# Walking a nanobody interface on a tRNA-binding domain, one variant at a time

The target is a tRNA-binding domain-containing protein from Actinomycetota.

Target sequence: MGVQESPGRLPDVAPADFARLDLRVGRIVEVRDFPTARRPAWRLTIDFGPTIGALTTSAQVTNYPRAELLGRLAIAAINLGVRQIGPVRSECLVLGAVDPDGVVTLLEVPEGTAIGLRIA

Starting nanobody sequence: QVKLQQSGGGLVQPGGSLRLSCAASESILRFNAVGWYRQAPGNQRELVATIRRSGRIIYADSVKGRFTISRDNAKNTVYLQMNNLEPGDTAVYYCNLELRILTDSTDDYWGQGTQVTVSS

Modelled complex:
Amino acid sequence: MGVQESPGRLPDVAPADFARLDLRVGRIVEVRDFPTARRPAWRLTIDFGPTIGALTTSAQVTNYPRAELLGRLAIAAINLGVRQIGPVRSECLVLGAVDPDGVVTLLEVPEGTAIGLRIA
Amino acid sequence: QVKLQQSGGGLVQPGGSLRLSCAASESILRFNAVGWYRQAPGNQRELVATIRRSGRIIYADSVKGRFTISRDNAKNTVYLQMNNLEPGDTAVYYCNLELRILTDSTDDYWGQGTQVTVSS
């Protein structure tokens, strides 16, 4: 690790601003290749339960093999709007910690955590 | 808004050398990677060299051993020393700052581009 410092603290936001994010537990139900991505990425379909349904996205988490992702519980933001990333319709954003090399460690919840639960 | 100011470039004979500079309006340590891309007419923009925040350096195979990327963190500047230039190195060179804040994409900042022409 060549950099000794983390990025500086971001400015404060109001607690009400945080509460406007809709963060949910979902299960990754499909992992597809994304060969046209400018940076290595998977195409994901994530099931958030019957009220929300399944949403599609991409994520730069090819450090995880397909087998480790399929069936995995993930935490994602679902209300950032829809983005088009090349051929991929991005309807949610999977959350993870990003290290100084750009490698993502996905956030986790214990197996058995109900799909669709809101994160607070 | 991050602004990038490139300098250097020009016309050089095969075997010659050039040094490119790119000064950022913010600390380059805030970015996941800083580096150089190039685009020849009719081609897609391709990677030349990057330095990750960790300090890890990546070179395209076509330039390895001939080009050296470096940075001066105090001056918020990244450099590309290009030695033993070949006609195939002729392109517009762009500096790039990669800010990784989303798992599905990055926010890239690009310099204005500088022409490098290698011909006898």

Every structure and binding outcome described here comes from computer prediction; none was measured in a laboratory.

1. The R53F/T106Q variant is predicted to bind the target far worse, so the parent sequence stays as it was. In the parent sequence, R53 in CDR2 lies against the target's P100, and T106 in CDR3 hydrogen-bonds to the target's R39. The model cannot place the variant with confidence, so its new contacts are unknown. Phenylalanine could in principle also pack against a proline, and glutamine can still hydrogen-bond, so the listed contacts do not explain so large a loss.

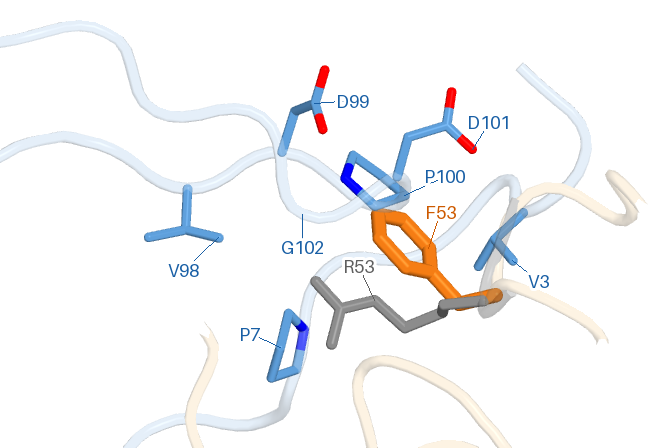
R53F in CDR2, with the old side chain in gray, the new one in orange and target residues, including P100 and D101, in blue. Each close-up shows one of several predicted models, with close polar atoms joined by dashes; the text counts only contacts that most of the models share.

2. The N32R/R56W variant's affinity probably sinks far below the running best, and neither substitution is kept. N32, in CDR1, sits near the target's V98 to G102 stretch without a firm contact, while R56 in CDR2 forms a salt bridge with the target's D101. No reliable pose emerges for the variant. One possible reason is size: arginine is much bulkier than asparagine and may not fit so close to the target.

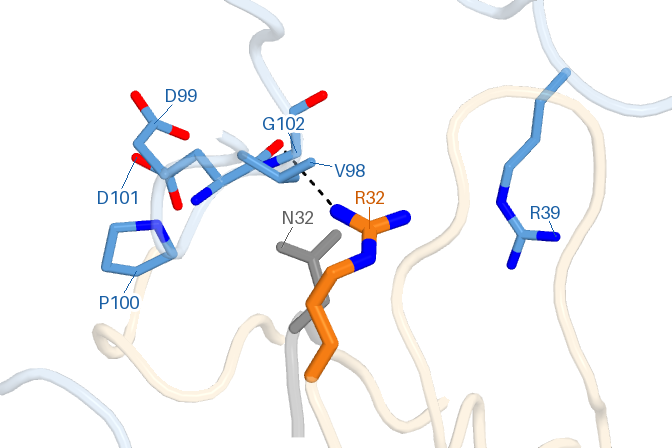
N32R in CDR1, shown with target residues R39 and V98 to G102.

3. When L102M/T103S is introduced, the complex with the target is predicted to be weaker, and the parent sequence is retained. Both residues are in CDR3. L102 packs on the target's L93; M102 reaches more widely, touching V61, L93, V94 and V104. T103 packs on V94 and hydrogen-bonds to its backbone, but S103 keeps only a backbone hydrogen bond to Q60. The binder also shifts, and D104 and S105 lose their polar contacts with the target's R83. The extra greasy contact at 102 apparently does not make up for these losses.

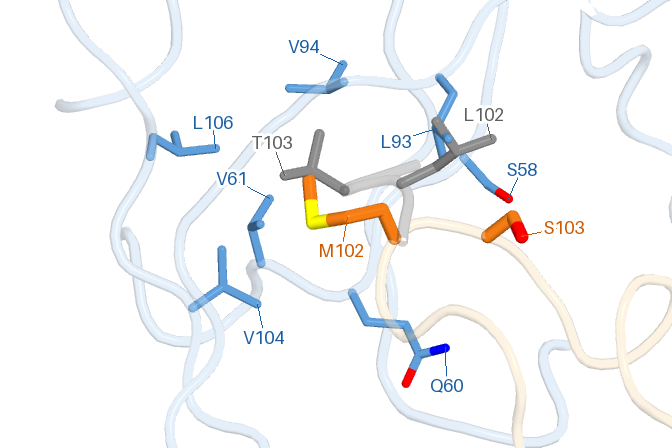
L102M and T103S in CDR3, shown with target residues Q60, V61, L93, V94 and V104.

4. Predicted binding to the target after T103N/D108W: much reduced, tentatively, and the parent sequence carries on unchanged. T103 again supplies the contacts with Q60 and V94, while D108, near the end of CDR3, forms salt bridges with the target's R38 and R39. The variant has no trustworthy pose. Asparagine is more polar than threonine, which may suit the greasy surface of V94 poorly, though the paired change at 108 prevents a clean verdict.

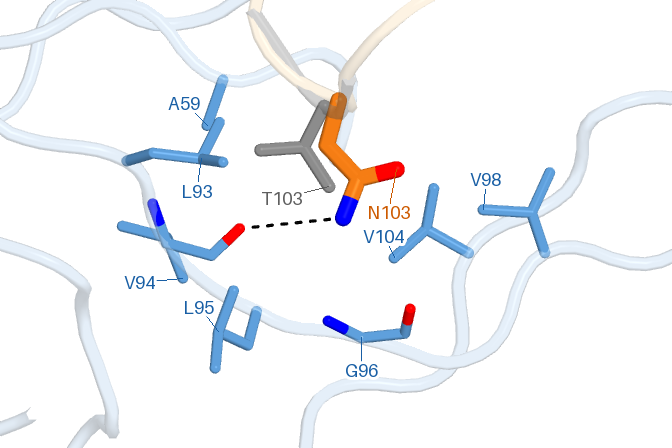
T103N in CDR3, shown with target residues L93, V94, L95 and V104.

5. The R53V/R100T variant is predicted to bind the target far worse, and it is set aside. R53 packs on P100 in the parent sequence. R100, in CDR3, hydrogen-bonds to the target's Q60 and also packs on Q60 and V98. The model gives no dependable picture of the replacements. Threonine is much shorter than arginine, so it probably cannot cover both Q60 and V98, but the separate cost of each substitution is unknown.

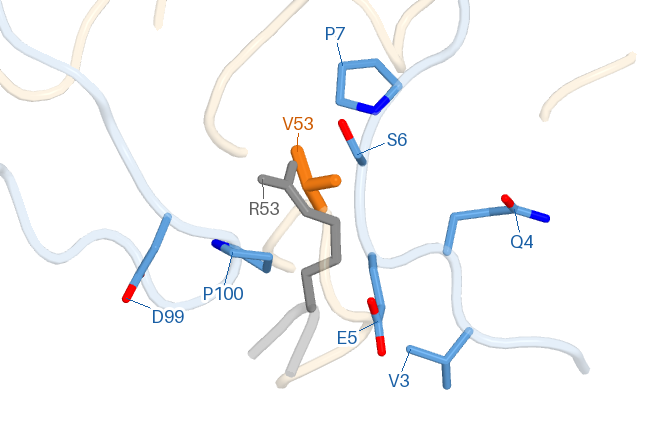
R53V in CDR2, shown with target residues E5, D99 and P100.

6. The R53T/R56L variant's affinity probably sinks far below the running best, so both arginines remain. In the parent sequence, R53 lies on P100 and R56 pairs with the acidic D101 next door. The variant's placement is too uncertain to read. Together the substitutions remove two positive charges near D101, a plausible source of the loss, although the pair cannot show which matters more.

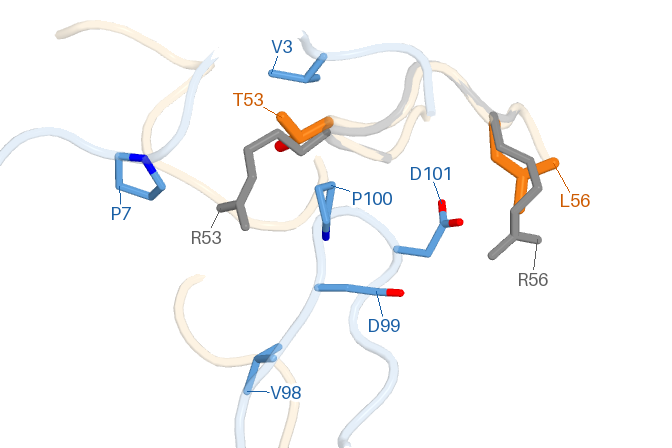
R53T and R56L in CDR2, shown with target residues P100 and D101.

7. When S105Q/D108Q is introduced, the complex with the target is predicted to be far tighter, and both substitutions are carried forward. Locally this is surprising. S105 gives up a hydrogen bond to the target's R83, and D108 gives up its salt bridges with R38 and R39; each glutamine makes only light contact in the same area. Elsewhere, N32 now hydrogen-bonds to the backbone of P100 and packs on D101 and G102. That better-seated CDR1 may be part of the gain, but the contacts do not fully account for it.

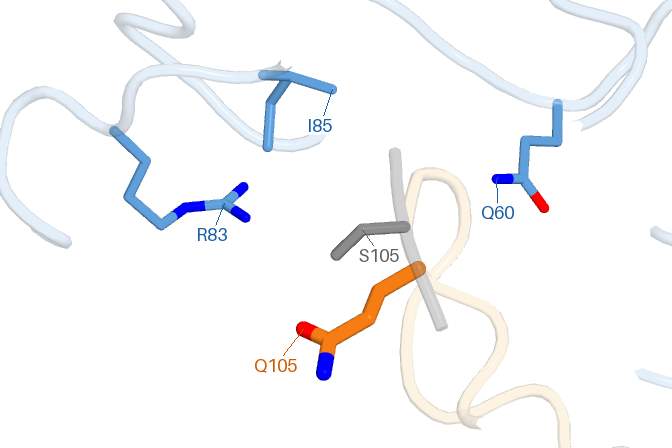
S105Q in CDR3, shown with target residues Q60, R83 and I85.

8. Predicted binding to the target after D104T/Q108G: much reduced, tentatively, and the parent sequence keeps D104 and Q108. D104, in CDR3, forms a salt bridge with the target's R83, packs on L93 and makes a backbone hydrogen bond to Q60. Q108 only grazes R38 and R39. The variant's pose is not reliable. Threonine has no charge to offer R83, which is a likely cost, though the glycine may also contribute.

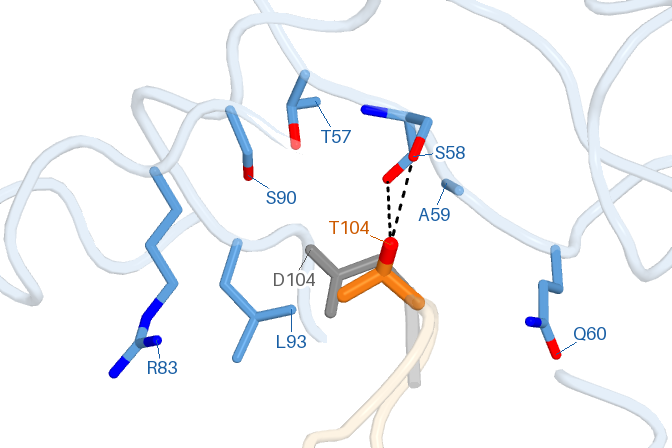
D104T in CDR3, shown with target residues Q60, R83, S90 and L93.

9. The T106Y variant is predicted to bind the target better, and Y106 joins the parent sequence. T106 hydrogen-bonds to the target's Q60; tyrosine gives that up and packs on R39 instead. N32 also gains a hydrogen bond to the backbone of D99, and R100 packs on Q60 and G102. A broad aromatic ring can lie well against an arginine side chain, which probably helps here.

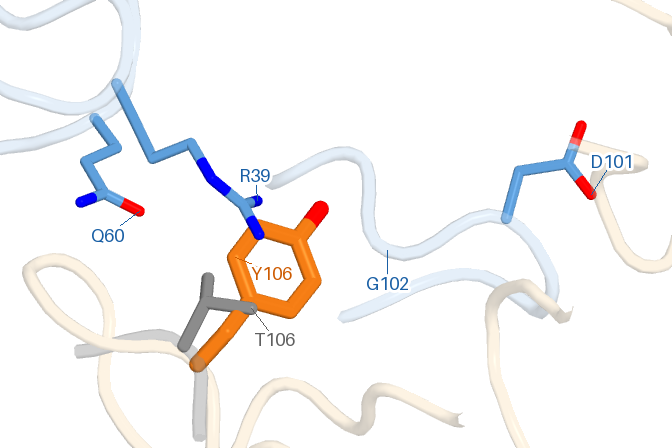
T106Y in CDR3, shown with target residues R39, Q60, D101 and G102.

10. The R53K variant's affinity probably sinks far below the running best, so R53 stays. This substitution is made alone. K53 still packs on P100 and keeps its backbone hydrogen bond to D101, but the arginine's side-chain hydrogen bond to the backbone of the target's E5 disappears. R100 also stops packing on Q60. Since lysine keeps the positive charge, charge alone seems not to be enough at this position.

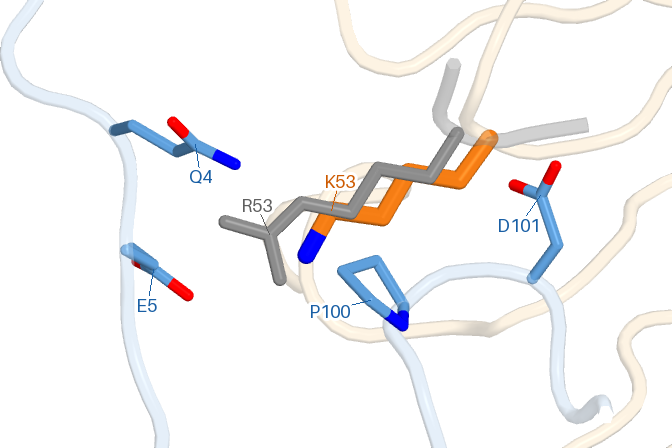
R53K in CDR2, shown with target residues E5, P100 and D101.

11. When S54D is introduced, the complex with the target is predicted to be far weaker, and serine is kept. S54, in CDR2, hydrogen-bonds to D101 through both its backbone and its side chain. D54 instead brings a second negative charge close to that aspartate. Y106 gains a hydrogen bond to the backbone of D101, but N32 and R53 each lose one nearby. Repulsion between like charges is the likeliest reason.

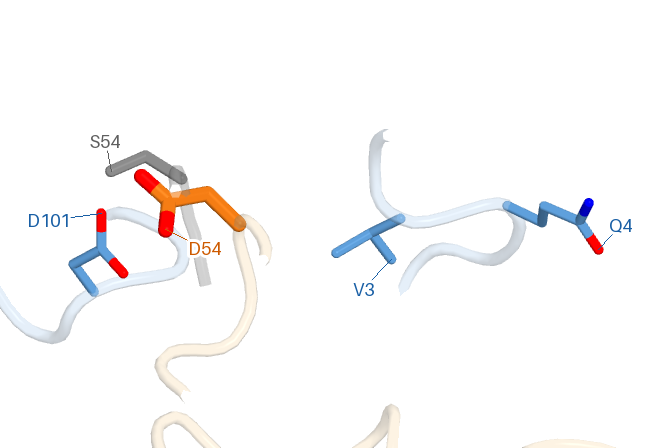
S54D in CDR2, shown with target residues V3, Q4 and D101.

12. Predicted binding to the target after L102Y/D104Q: much reduced, tentatively, and neither substitution is adopted. L102 packs on L93, while D104 pairs with R83, packs on L93 and makes a backbone hydrogen bond to Q60. The variant cannot be placed confidently. Glutamine is close in size to aspartate but uncharged, so the lost pairing with R83 may matter; the share due to tyrosine is unknown.

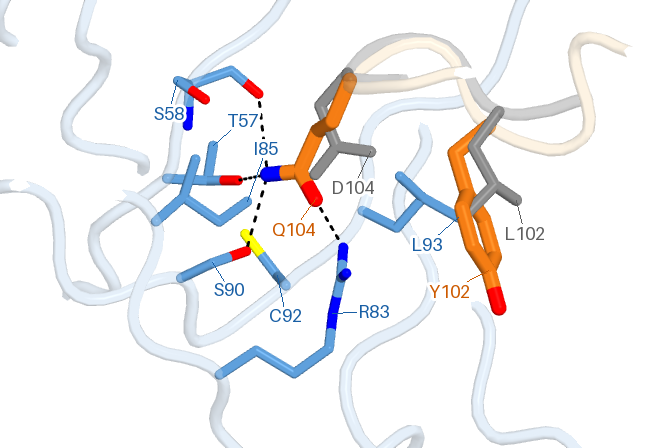
L102Y and D104Q in CDR3, shown with target residues R83, I85, S90 and L93.

13. The L102Y/D104H variant is predicted to bind the target worse, and the parent sequence again stands. This time the contacts can be read. Y102 still packs on L93, as leucine does. H104 keeps the backbone hydrogen bond to Q60 and packs on I85 and L93, but the salt bridge with R83 is gone. Losing that opposite charge is the clearest difference, although two residues changed.

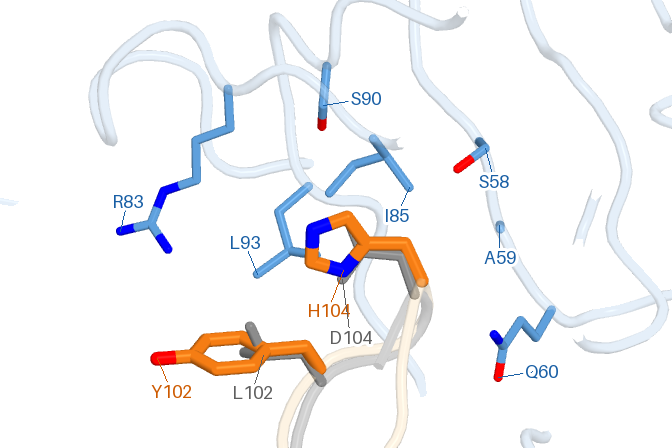
L102Y and D104H in CDR3, shown with target residues Q60, R83, I85 and L93.

14. The R56L variant's affinity probably stays level with the running best, and R56 is left in place. By this stage R56 no longer holds D101 and has no steady contact with the target; nor does L56. Y106 picks up a hydrogen bond to the backbone of G102, with no visible benefit. A side chain that does little at the interface can presumably be swapped at little cost.

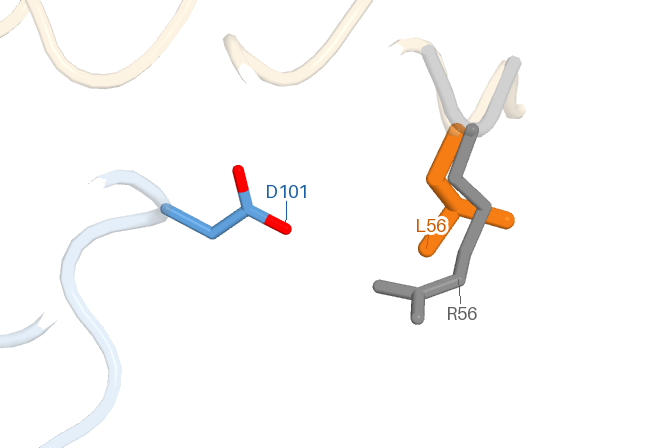
R56L in CDR2, shown with target residue D101.

15. When N96E/L102W is introduced, the complex with the target is predicted to be tighter, and both substitutions are carried forward. N96, early in CDR3, has no steady contact, whereas E96 forms a salt bridge with the target's R39. At 102, tryptophan packs on L93 just as leucine does, but with a larger surface. New charge pairing and broader greasy contact could each help, and the pair does not separate them.

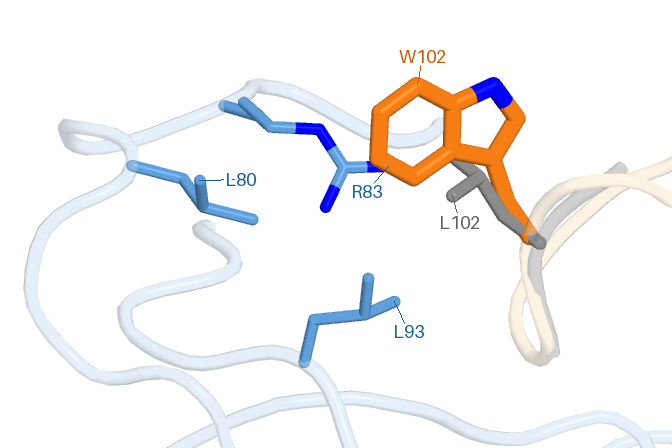
L102W in CDR3, shown with target residues L80, R83 and L93.

16. Predicted binding to the target after S27N: unchanged, tentatively, so S27 is retained. This CDR1 residue has no steady contact with the target, either as serine or as asparagine. Exchanging one small polar residue for another away from the main contacts would be expected to change little.

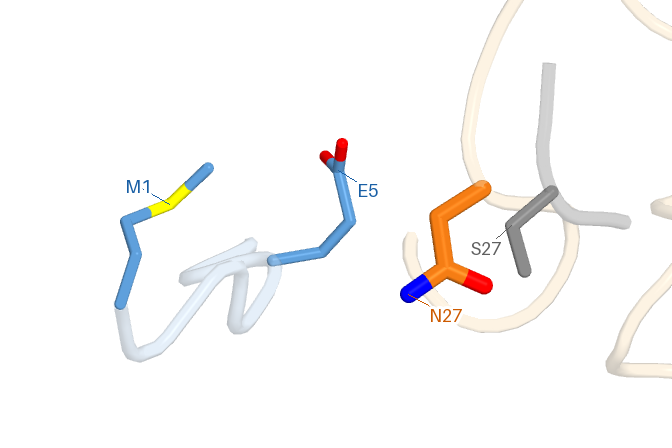
S27N in CDR1, shown with target residues M1 and E5.

17. The R52K/R100N variant is predicted to bind the target far worse, and it is not adopted. R52, in CDR2, packs on D101 despite lying near the like-charged R39; K52 stays near R39 but loses D101. R100 contacts Q60, V98, G102 and V104, while N100 only brushes Q60. The pose shifts, and N32 and Y37 lose contacts too. Asparagine is probably too short to replace arginine's reach, though R52K may add to the loss.

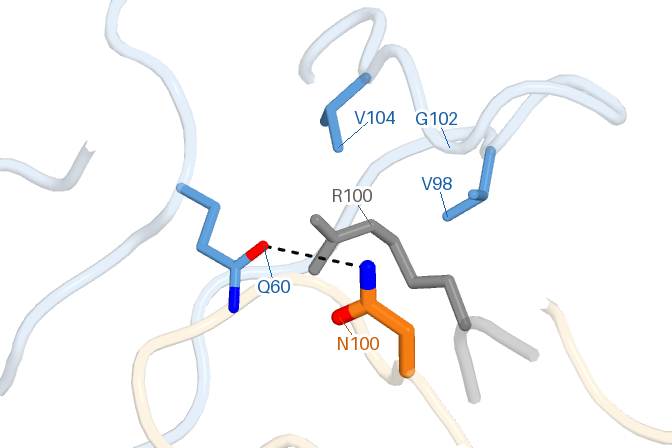
R100N in CDR3, shown with target residues Q60, V98, G102 and V104.

The best design overall is the parent sequence that emerges from variant 15, carrying N96E, L102W, S105Q, T106Y and D108Q. It is predicted to bind far better than the starting nanobody.

Final nanobody sequence: QVKLQQSGGGLVQPGGSLRLSCAASESILRFNAVGWYRQAPGNQRELVATIRRSGRIIYADSVKGRFTISRDNAKNTVYLQMNNLEPGDTAVYYCELELRIWTDQYDQYWGQGTQVTVSS

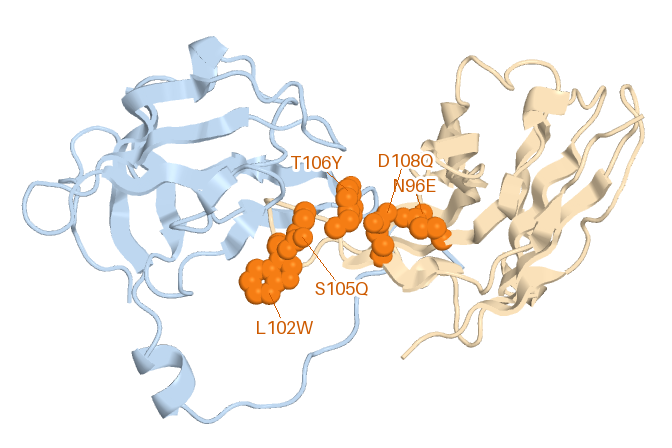
The whole final complex, with the target in pale blue, the nanobody in pale orange and the side chains that differ from the start as orange spheres.

What does this target want from a binder? Around its P100 and D101 loop, the predictions favor arginine at 53: phenylalanine, valine and threonine all fare far worse in pairs, and lysine does so alone. Position 54 favors a small, uncharged serine, and a negative charge there should be avoided. Asparagine at 32 suits the same area, while arginine there fails in company with another change. Positions 27 and 56 look tolerant, the latter at least once R56 has lost its hold on D101.

In CDR3, the predictions favor a long arginine at 100, threonine at 103 and an acid at 104 facing the target's R83. Replacements at all three lose ground, but always alongside a second substitution, so their individual costs remain uncertain. Position 102 wants a greasy side chain against L93. Tryptophan appears in a better variant, but its partner, glutamate at 96, may deserve some or all of the credit by pairing with R39. Tyrosine at 106 has firmer support, having improved the prediction alone. Glutamines at 105 and 108 help as a pair, for reasons the contacts leave partly open. They also show that matching every target arginine with an acid is not essential.